The starting design is an antibody Fv set against the molybdopterin synthase sulfur carrier subunit from Arenicella. All structures and outcomes here come from computation, not experiment.

Target: MIKVRLFAHLRELAGTDTLEIPIGVMRTTGDLLDGLTPYAPSALIEALDDQSAMISVDQRYAGWEAPLHDGAEVGILPPVSGG

Starting design: VH: DVQLQESGPSLVKPSQTLSLTCSVTGDLKRIKGWSWIRKFPGNRLEYMGYVYENGDTGYNPSLKSRISITRDTSKNQYYLDLNSVTTEDTATYYCANYFHHYWGQGTLVTVSA VL: DIVLTQSPATLSVTPGNSVSLSCRASQSVDKLLHWYQQKSHESPRLLIKYIDQRESGIPSRFSGSGSGTDFTLSINSVETEDFGMYFCQQLFTEPVTFGGGTKLEIK

Here is the predicted structure of the unmutated complex.
Amino acid sequence: MIKVRLFAHLRELAGTDTLEIPIGVMRTTGDLLDGLTPYAPSALIEALDDQSAMISVDQRYAGWEAPLHDGAEVGILPPVSGG
Amino acid sequence: DVQLQESGPSLVKPSQTLSLTCSVTGDLKRIKGWSWIRKFPGNRLEYMGYVYENGDTGYNPSLKSRISITRDTSKNQYYLDLNSVTTEDTATYYCANYFHHYWGQGTLVTVSA
Amino acid sequence: DIVLTQSPATLSVTPGNSVSLSCRASQSVDKLLHWYQQKSHESPRLLIKYIDQRESGIPSRFSGSGSGTDFTLSINSVETEDFGMYFCQQLFTEPVTFGGGTKLEIK
Repeated sequence: MIKVRLFAHLRELAGTDTLEIPIGVMRTTGDLLDGLTPYAPSALIEALDDQSAMISVDQRYAGWEAPLHDGAEVGILPPVSGG
Repeated sequence: DVQLQESGPSLVKPSQTLSLTCSVTGDLKRIKGWSWIRKFPGNRLEYMGYVYENGDTGYNPSLKSRISITRDTSKNQYYLDLNSVTTEDTATYYCANYFHHYWGQGTLVTVSA
Repeated sequence: DIVLTQSPATLSVTPGNSVSLSCRASQSVDKLLHWYQQKSHESPRLLIKYIDQRESGIPSRFSGSGSGTDFTLSINSVETEDFGMYFCQQLFTEPVTFGGGTKLEIK
């Protein structure tokens, strides 16, 4: 299982501050959109589609090309310069 | 859109290496990896393995000692090598993206003396 | 390996009638189950992803349901173009596995 923590307005889009999803065949943070699809509202998926959000893995900045492991804690934060 | 096409020999002799190429075109921006799947006579599908864009690979344990999947990113080509084939490796071979949304049209490979 | 058991192996139906195809997993695959259609001489085509999410361009007569270990593909008012093989697939754990398939044929 991967624990996904959502911050700021992303919590409203998800309807929760935390999601737990199976790692399945995900290998990197770039796979998160696919992995979140069955567990998150479409509004959240659409907001994340351009990959502008900041991604952390185990409380360290990771970006969208970082390895994922089973049991990881993923943080998703809005980009710092939202207008 | 993503388009995939398999190429390679249609006949391979037992004990030889089966070598196939997957050529890919289209919008590859969100595609992170490529996989090979085969369909045996009798309609059974078997996932063979993958190669990721960074070069990482993973193989079905049933094939682990015989299979190699590689890539040439400059040509957008991905390769399957299956060593020491037997008649039981006769199948239609497909390449697909990692999450299997896009599939090639498949190529029949017969292993026969 | 997770075994996916599809039933029936062959399903004969008169066009216009509705059918349900079963896929049962040897352990929970959560929501990570897809359905594919494969007609003669064609590649597999993704119909339904994540149990019940119809892929773009797939007719609304196709629907999916289920959870955990028991999954169903339903086809309302089967059309002649629907005849062929149907496979379920799990992406919950490696290796990725497919069901043995159900052949849908004209009665």

Numbering runs sequentially along each chain. Binder residues are marked VH or VL, and unmarked residues belong to the target. VH surrounds Arg27 in a target loop and reaches helical Asp31, Asp34 and Asp49. VL covers Pro22, Thr37, Pro38 and Tyr39, and the two chains meet over Val25. This design is the first reference, which gives way whenever a variant ranks above it.

## Trial 1: VH 32

Q: Does VH lysine 32 to glycine enhance binding?

A: No, predicted binding is about unaltered, and the reference stays. The lysine only grazes Asp31 and Glu65, so there seems little to lose. Glycine makes no lasting contact, while VH Arg30 gains a hydrogen bond to the Asp50 backbone.

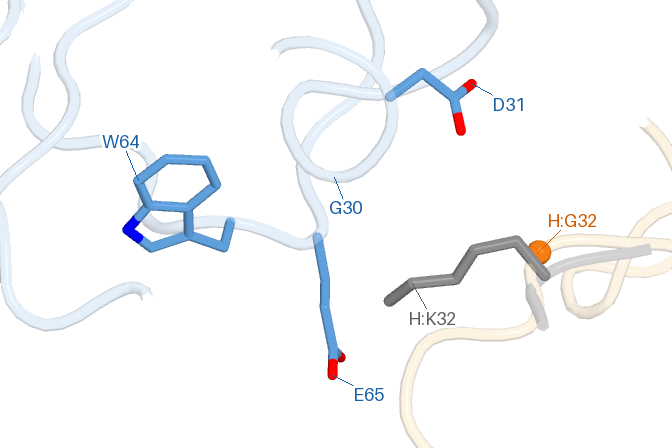
VH lysine 32 to glycine near Asp31 and Glu65, with the old side chain gray, the new orange and target residues blue. Dashes in these pictures mark polar contacts in a single prediction; the text follows the consensus of the predictions, so the two can differ.

## Trial 2: VH 99, VL 32 and 91

Q: Do VH phenylalanine 99 to leucine, VL leucine 32 to arginine and VL leucine 91 to arginine tend to improve or spoil binding?

A: They are predicted to spoil it badly. In the reference, VH Phe99 and VL Leu91 both rest on Val25, and VL Leu32 on Pro22. The variant cannot be placed reliably. Charges on this nonpolar patch may be responsible, but no substitution is isolated.

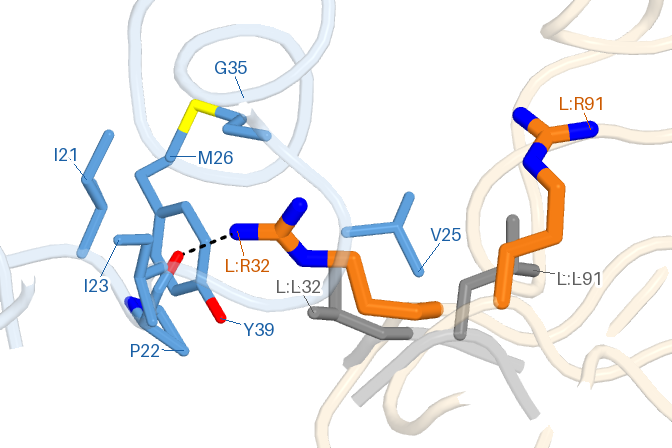
VL leucines 32 and 91 to arginine, near Pro22 and Val25.

## Trial 3: VH 98, VL 50

Q: Plainly, do VH tyrosine 98 to tryptophan and VL tyrosine 50 to histidine help or harm?

A: They harm predicted binding. Tryptophan keeps Val25 packing but loses the hydrogen bond to its backbone and the Arg27 contact. Histidine keeps Pro38 but loses Thr37 and a hydrogen bond to the Asp34 backbone. Arg27 also swaps salt-bridge partners, from VH Asp56 to VL Glu94. Either lost hydrogen bond could matter.

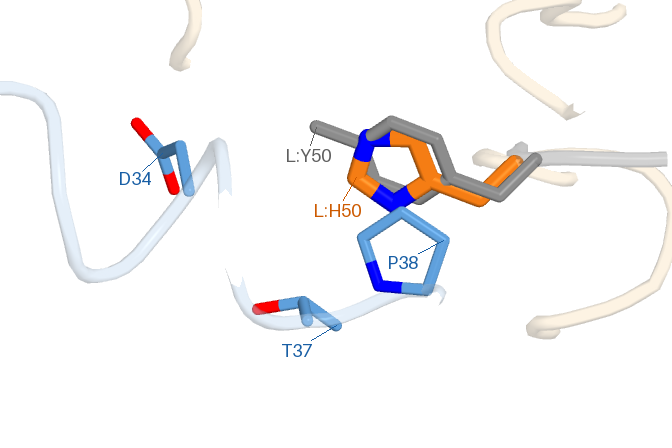
VL tyrosine 50 to histidine beside Asp34, Thr37 and Pro38.

## Trial 4: VL 30

Q: Can you tell me whether VL aspartate 30 to asparagine improves or worsens binding?

A: Neither; the prediction looks neutral, so aspartate stays. Both residues pack on Pro22 and Tyr39 and hydrogen-bond to Tyr39, suggesting the charge is dispensable.

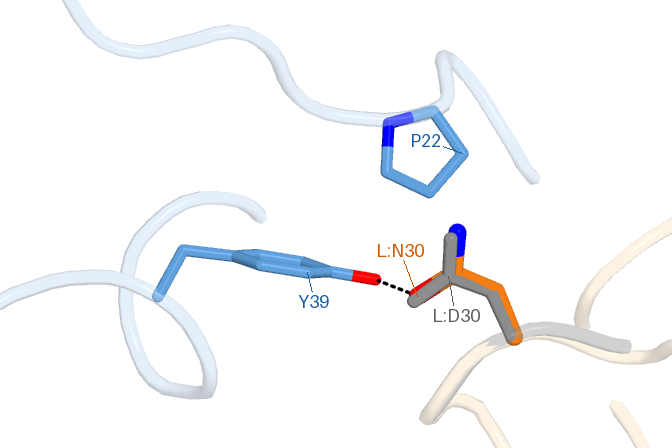
VL aspartate 30 to asparagine beside Pro22 and Tyr39.

## Trial 5: VH 56, VL 92

Q: Would VH aspartate 56 to serine with VL phenylalanine 92 to serine make the binder better?

A: Probably not; it looks worse in the model. The VH 56 salt bridge to Arg27 disappears, and VL 92 goes from covering Pro22 to brushing Gly24. Serine offers neither charge nor a broad surface, and either loss could explain the drop.

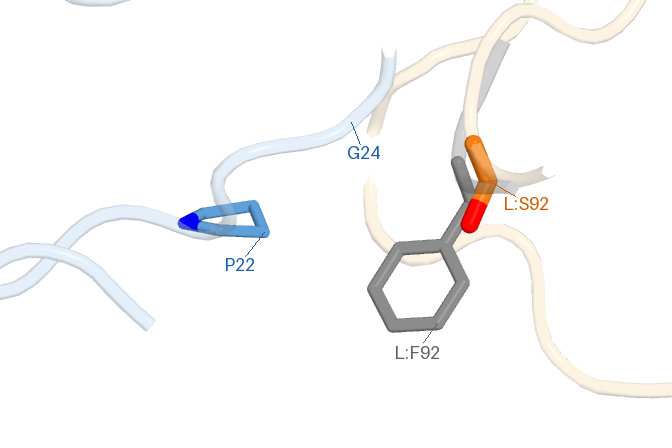
VL phenylalanine 92 to serine near Pro22 and Gly24.

## Trial 6: VH 50 and 99, VL 32

Q: Quick check on VH tyrosine 50 to arginine, VH phenylalanine 99 to tyrosine and VL leucine 32 to valine: gain, loss, or wash?

A: A large predicted loss. Arginine replaces a hydrogen bond to Arg27 with a nearby like charge, and the VH Asp56 salt bridge goes. VH Tyr99 gains a hydrogen bond to Asp31 but leaves Val25, while the shorter valine loses Pro22. Any of these could contribute.

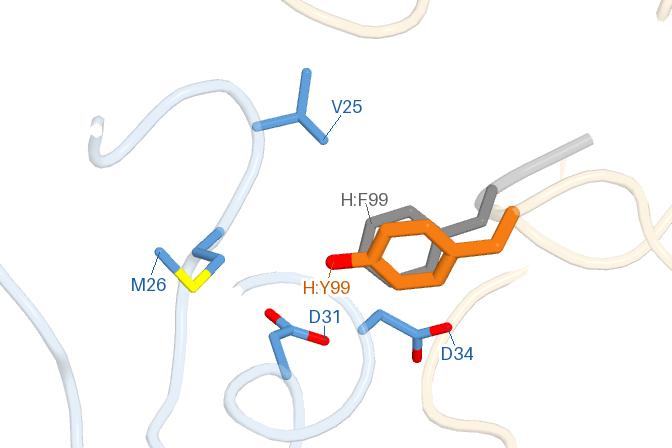
VH phenylalanine 99 to tyrosine among Val25, Asp31 and Asp34.

## Trial 7: VL 50

Q: Does VL tyrosine 50 to glutamate enhance binding?

A: No, it sharply reduces predicted binding. Tyrosine lies against Thr37 and Pro38 and hydrogen-bonds to the Asp34 backbone. With glutamate, no dependable pose emerges, plausibly because the ring is gone and an acid would sit near Asp34.

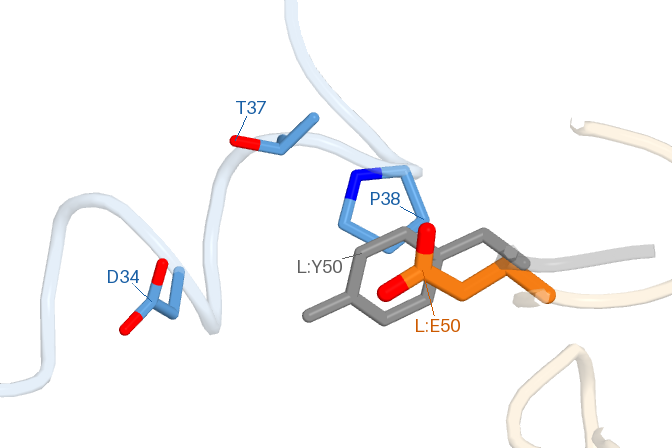
VL tyrosine 50 to glutamate near Asp34, Thr37 and Pro38.

## Trial 8: VL 32

Q: Could you let me know whether VL leucine 32 to glutamate tends to improve or spoil binding?

A: It spoils predicted binding severely. Leucine packs on Pro22, whereas the glutamate variant has no trustworthy placement. Burying a charge against a nonpolar proline ring is probably costly.

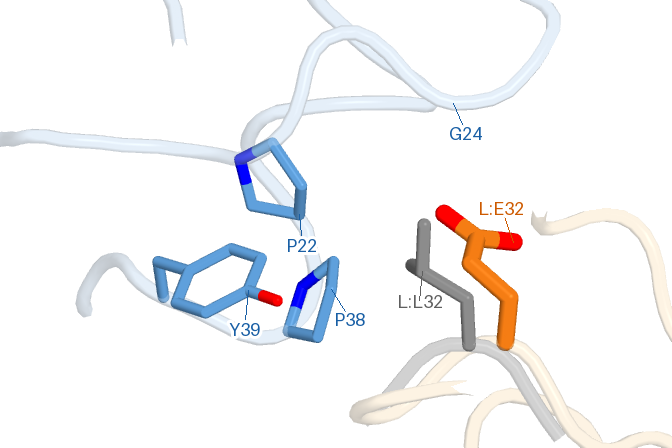
VL leucine 32 to glutamate near Pro22 and Tyr39.

## Trial 9: VH 101

Q: Tell me plainly whether VH histidine 101 to tyrosine helps or harms.

A: It helps predicted binding, and becomes the reference. Histidine has no consistent target contact, but tyrosine packs on Asp34 and hydrogen-bonds to it. The longer side chain apparently brings a donor within reach of the acid.

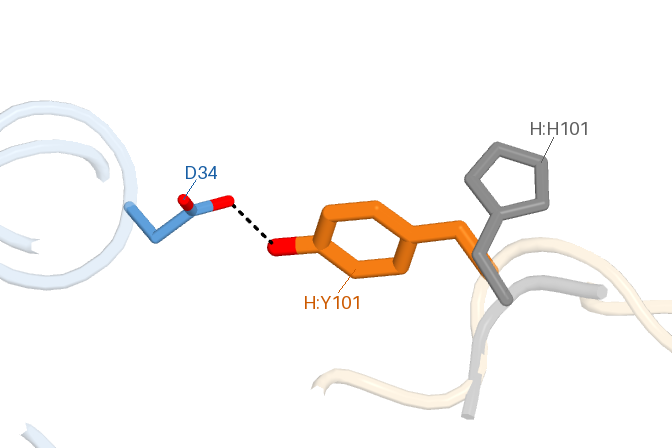
VH histidine 101 to tyrosine beside Asp34.

## Trial 10: VL 31 and 32

Q: Do VL lysine 31 to arginine and VL leucine 32 to phenylalanine improve or worsen binding?

A: They worsen it greatly in the model. Arginine keeps lysine's hydrogen bond to the Pro38 backbone and its packing on Pro38 and Tyr39. Phenylalanine keeps Pro22 and adds Tyr39. Elsewhere, VH Arg30 loses touch with Gln51, but the contacts hardly explain so large a drop.

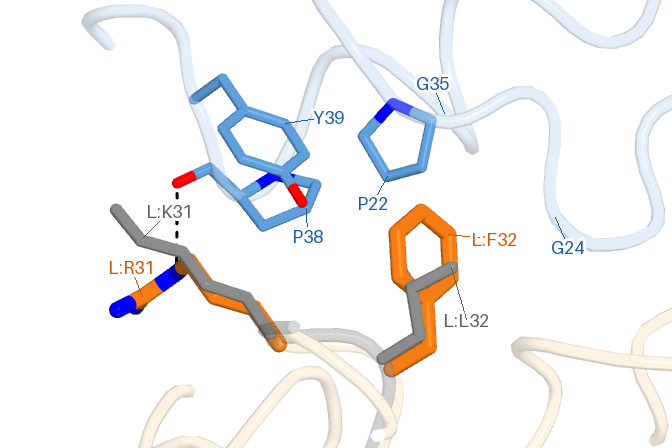
VL lysine 31 to arginine and leucine 32 to phenylalanine, by Pro22, Pro38 and Tyr39.

## Trial 11: VH 32, VL 94

Q: Would VH lysine 32 to arginine with VL glutamate 94 to leucine make the binder better?

A: Probably, yes; the prediction improves, and both enter the reference. Arginine keeps the Gly30 packing that lysine now shows and adds a hydrogen bond to Gln51. Leucine settles against nonpolar Val25, which glutamate only skims. Either could supply the gain.

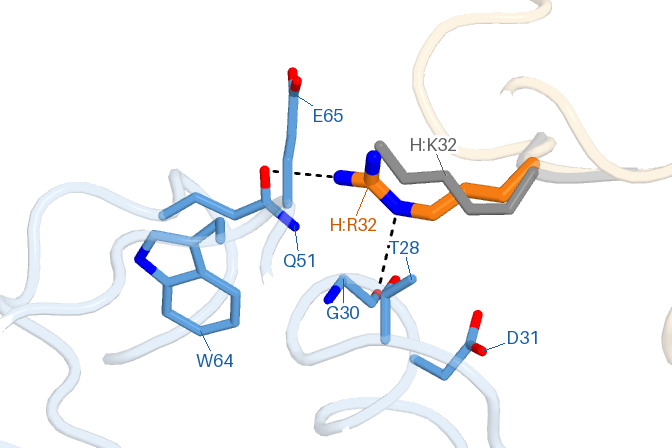
VH lysine 32 to arginine near Gly30, Gln51 and Glu65.

## Trial 12: VL 53 and 92

Q: Quick check on VL glutamine 53 to glycine and VL phenylalanine 92 to proline: gain, loss, or wash?

A: A heavy predicted loss. Glycine gives up a hydrogen bond to the Thr37 backbone. Proline leaves Pro22, as serine did, and may also distort its own loop. VL Asp30 slips off Pro22 too, and VH Tyr52 loses packing on Asp31. The two substitutions' effects cannot be separated.

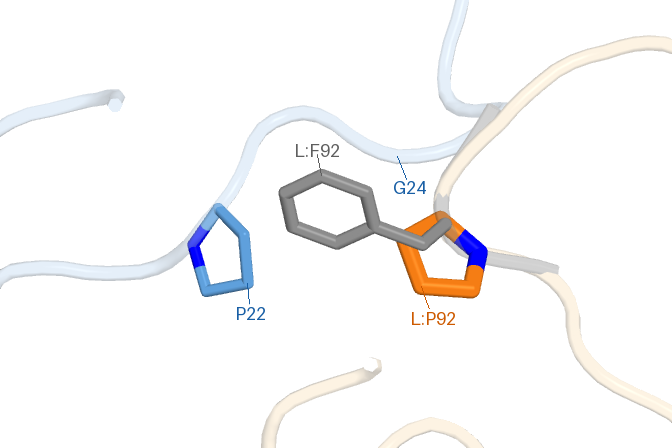
VL phenylalanine 92 to proline near Pro22 and Gly24.

## Trial 13: VL 32 and 94

Q: Do VL leucine 32 to phenylalanine and VL leucine 94 to valine enhance binding?

A: No, they greatly reduce predicted binding. Valine scarcely reaches Val25. Phenylalanine spreads from Pro22 onto Pro38 and Tyr39, while VL Asp30 loses its packing and VL Lys31 its hydrogen bond to Pro38. With trial 10, this suggests the ring crowds its neighbours, though it is never tested alone.

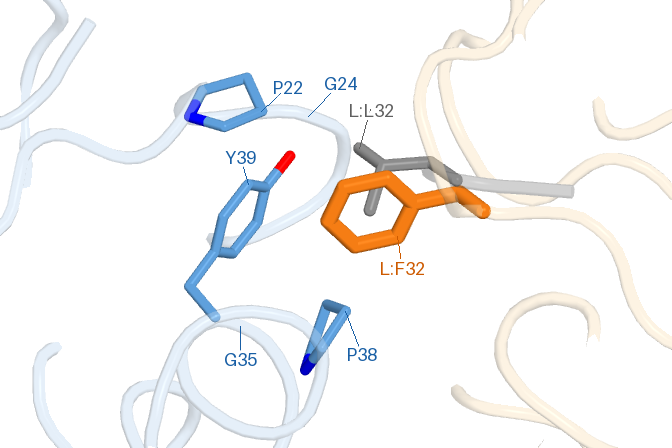
VL leucine 32 to phenylalanine among Pro22, Pro38 and Tyr39.

## Trial 14: VL 94

Q: Does VL leucine 94 to asparagine tend to improve or spoil binding?

A: It seems to do neither in the model, and leucine stays. Asparagine all but loses the Val25 contact, so that packing appears optional. This hints that VH Arg32 mattered more in trial 11, although removing glutamate's charge could also have helped.

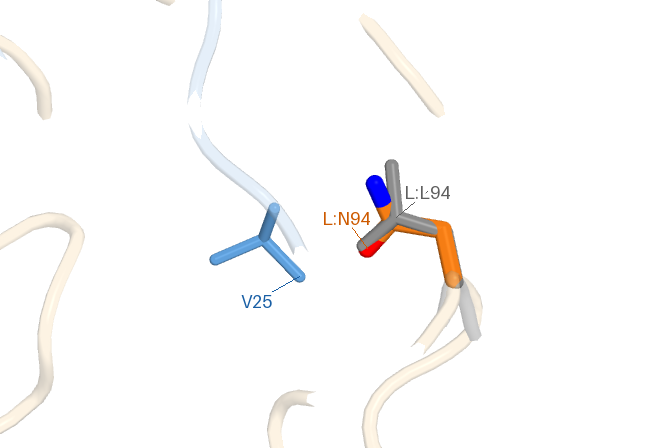
VL leucine 94 to asparagine beside Val25.

## Trial 15: VH 50

Q: Tell me plainly whether VH tyrosine 50 to arginine helps or harms.

A: It harms predicted binding. Tyrosine packs on Arg27 and hydrogen-bonds to it, whereas arginine hardly meets it, and VH Tyr98 loses its Arg27 contact as well. Repulsion between like charges would fit both this result and trial 6.

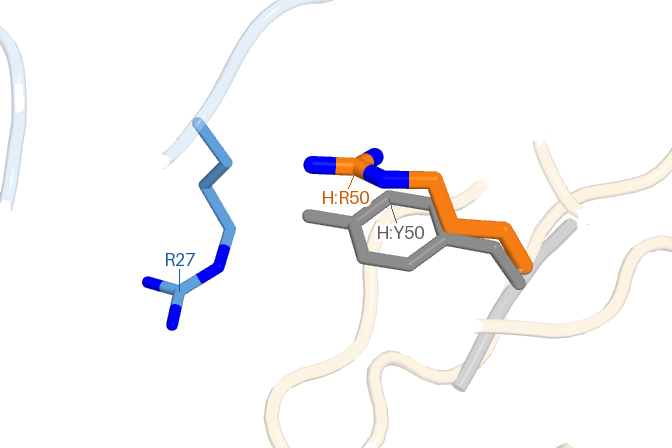
VH tyrosine 50 to arginine beside Arg27.

## Trial 16: VH 53 and 98, VL 53

Q: Do VH glutamate 53 to asparagine, VH tyrosine 98 to histidine and VL glutamine 53 to methionine improve or worsen binding?

A: They improve predicted binding, and all three join the reference. Histidine loses Arg27 but, unlike tryptophan, keeps the hydrogen bond to the Val25 backbone. Methionine trades a hydrogen bond for packing on Thr37. VH 53 has no stable contact either way, though shedding its charge may suit this acidic surface. Elsewhere, VH Arg32 gains a salt bridge to Glu65 and VH Arg30 packs on Asp49, while VH Tyr52 loses a hydrogen bond to Thr28. No single substitution can take the credit.

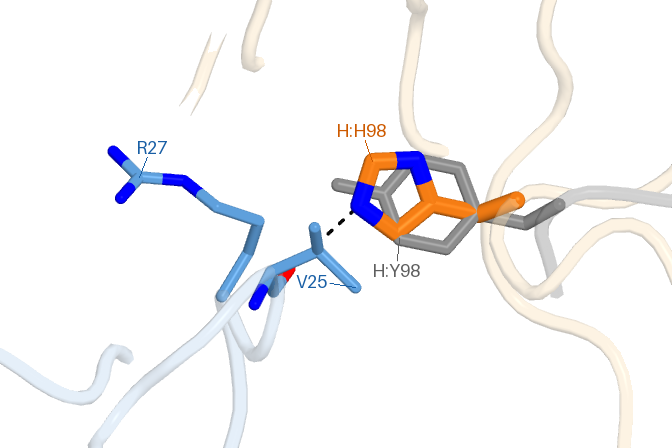
VH tyrosine 98 to histidine beside Val25 and Arg27.

## What the target wants

The best design comes from trial 16. It carries VH Arg32, Asn53, His98 and Tyr101 with VL Met53 and Leu94, and is predicted to bind far better than the start, with a confidently modelled interface.

Final design: VH: DVQLQESGPSLVKPSQTLSLTCSVTGDLKRIRGWSWIRKFPGNRLEYMGYVYNNGDTGYNPSLKSRISITRDTSKNQYYLDLNSVTTEDTATYYCANHFHYYWGQGTLVTVSA VL: DIVLTQSPATLSVTPGNSVSLSCRASQSVDKLLHWYQQKSHESPRLLIKYIDMRESGIPSRFSGSGSGTDFTLSINSVETEDFGMYFCQQLFTLPVTFGGGTKLEIK

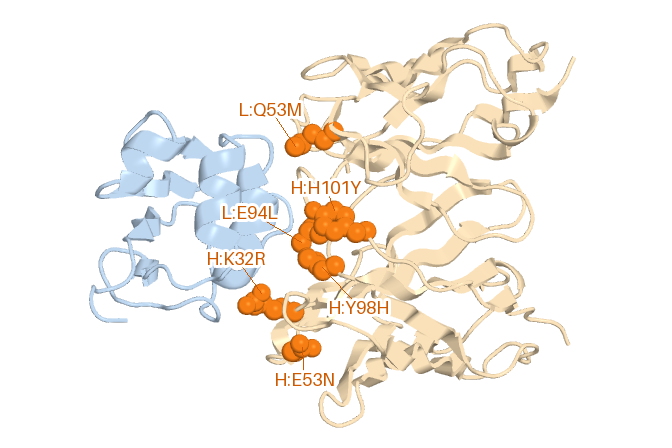
The final complex, with the target pale blue, the binder pale orange and side chains that differ from the start as orange spheres.

The predictions favor nonpolar cover for Pro22 and Val25, from VL Leu32, VL Leu91, VL Phe92 and VH Phe99, plus a side chain at VH 98 that hydrogen-bonds to the Val25 backbone. Around Arg27, they favor VH Tyr50 and Tyr52 with acidic VH Asp56. The target's acids are best met by donors and positive charges: VH Tyr101 at Asp34, VH Arg30 at Asp49 and VH Arg32 at Glu65. VL Tyr50 suits the Thr37 and Pro38 edge, while VL 30 and VL 94 each tolerate asparagine.

The clearest predicted liabilities, each tested alone, are glutamate at VL 32 or VL 50 and arginine at VH 50. Evidence from combined substitutions also argues against resizing VL Leu32 or removing the ring at VL 92.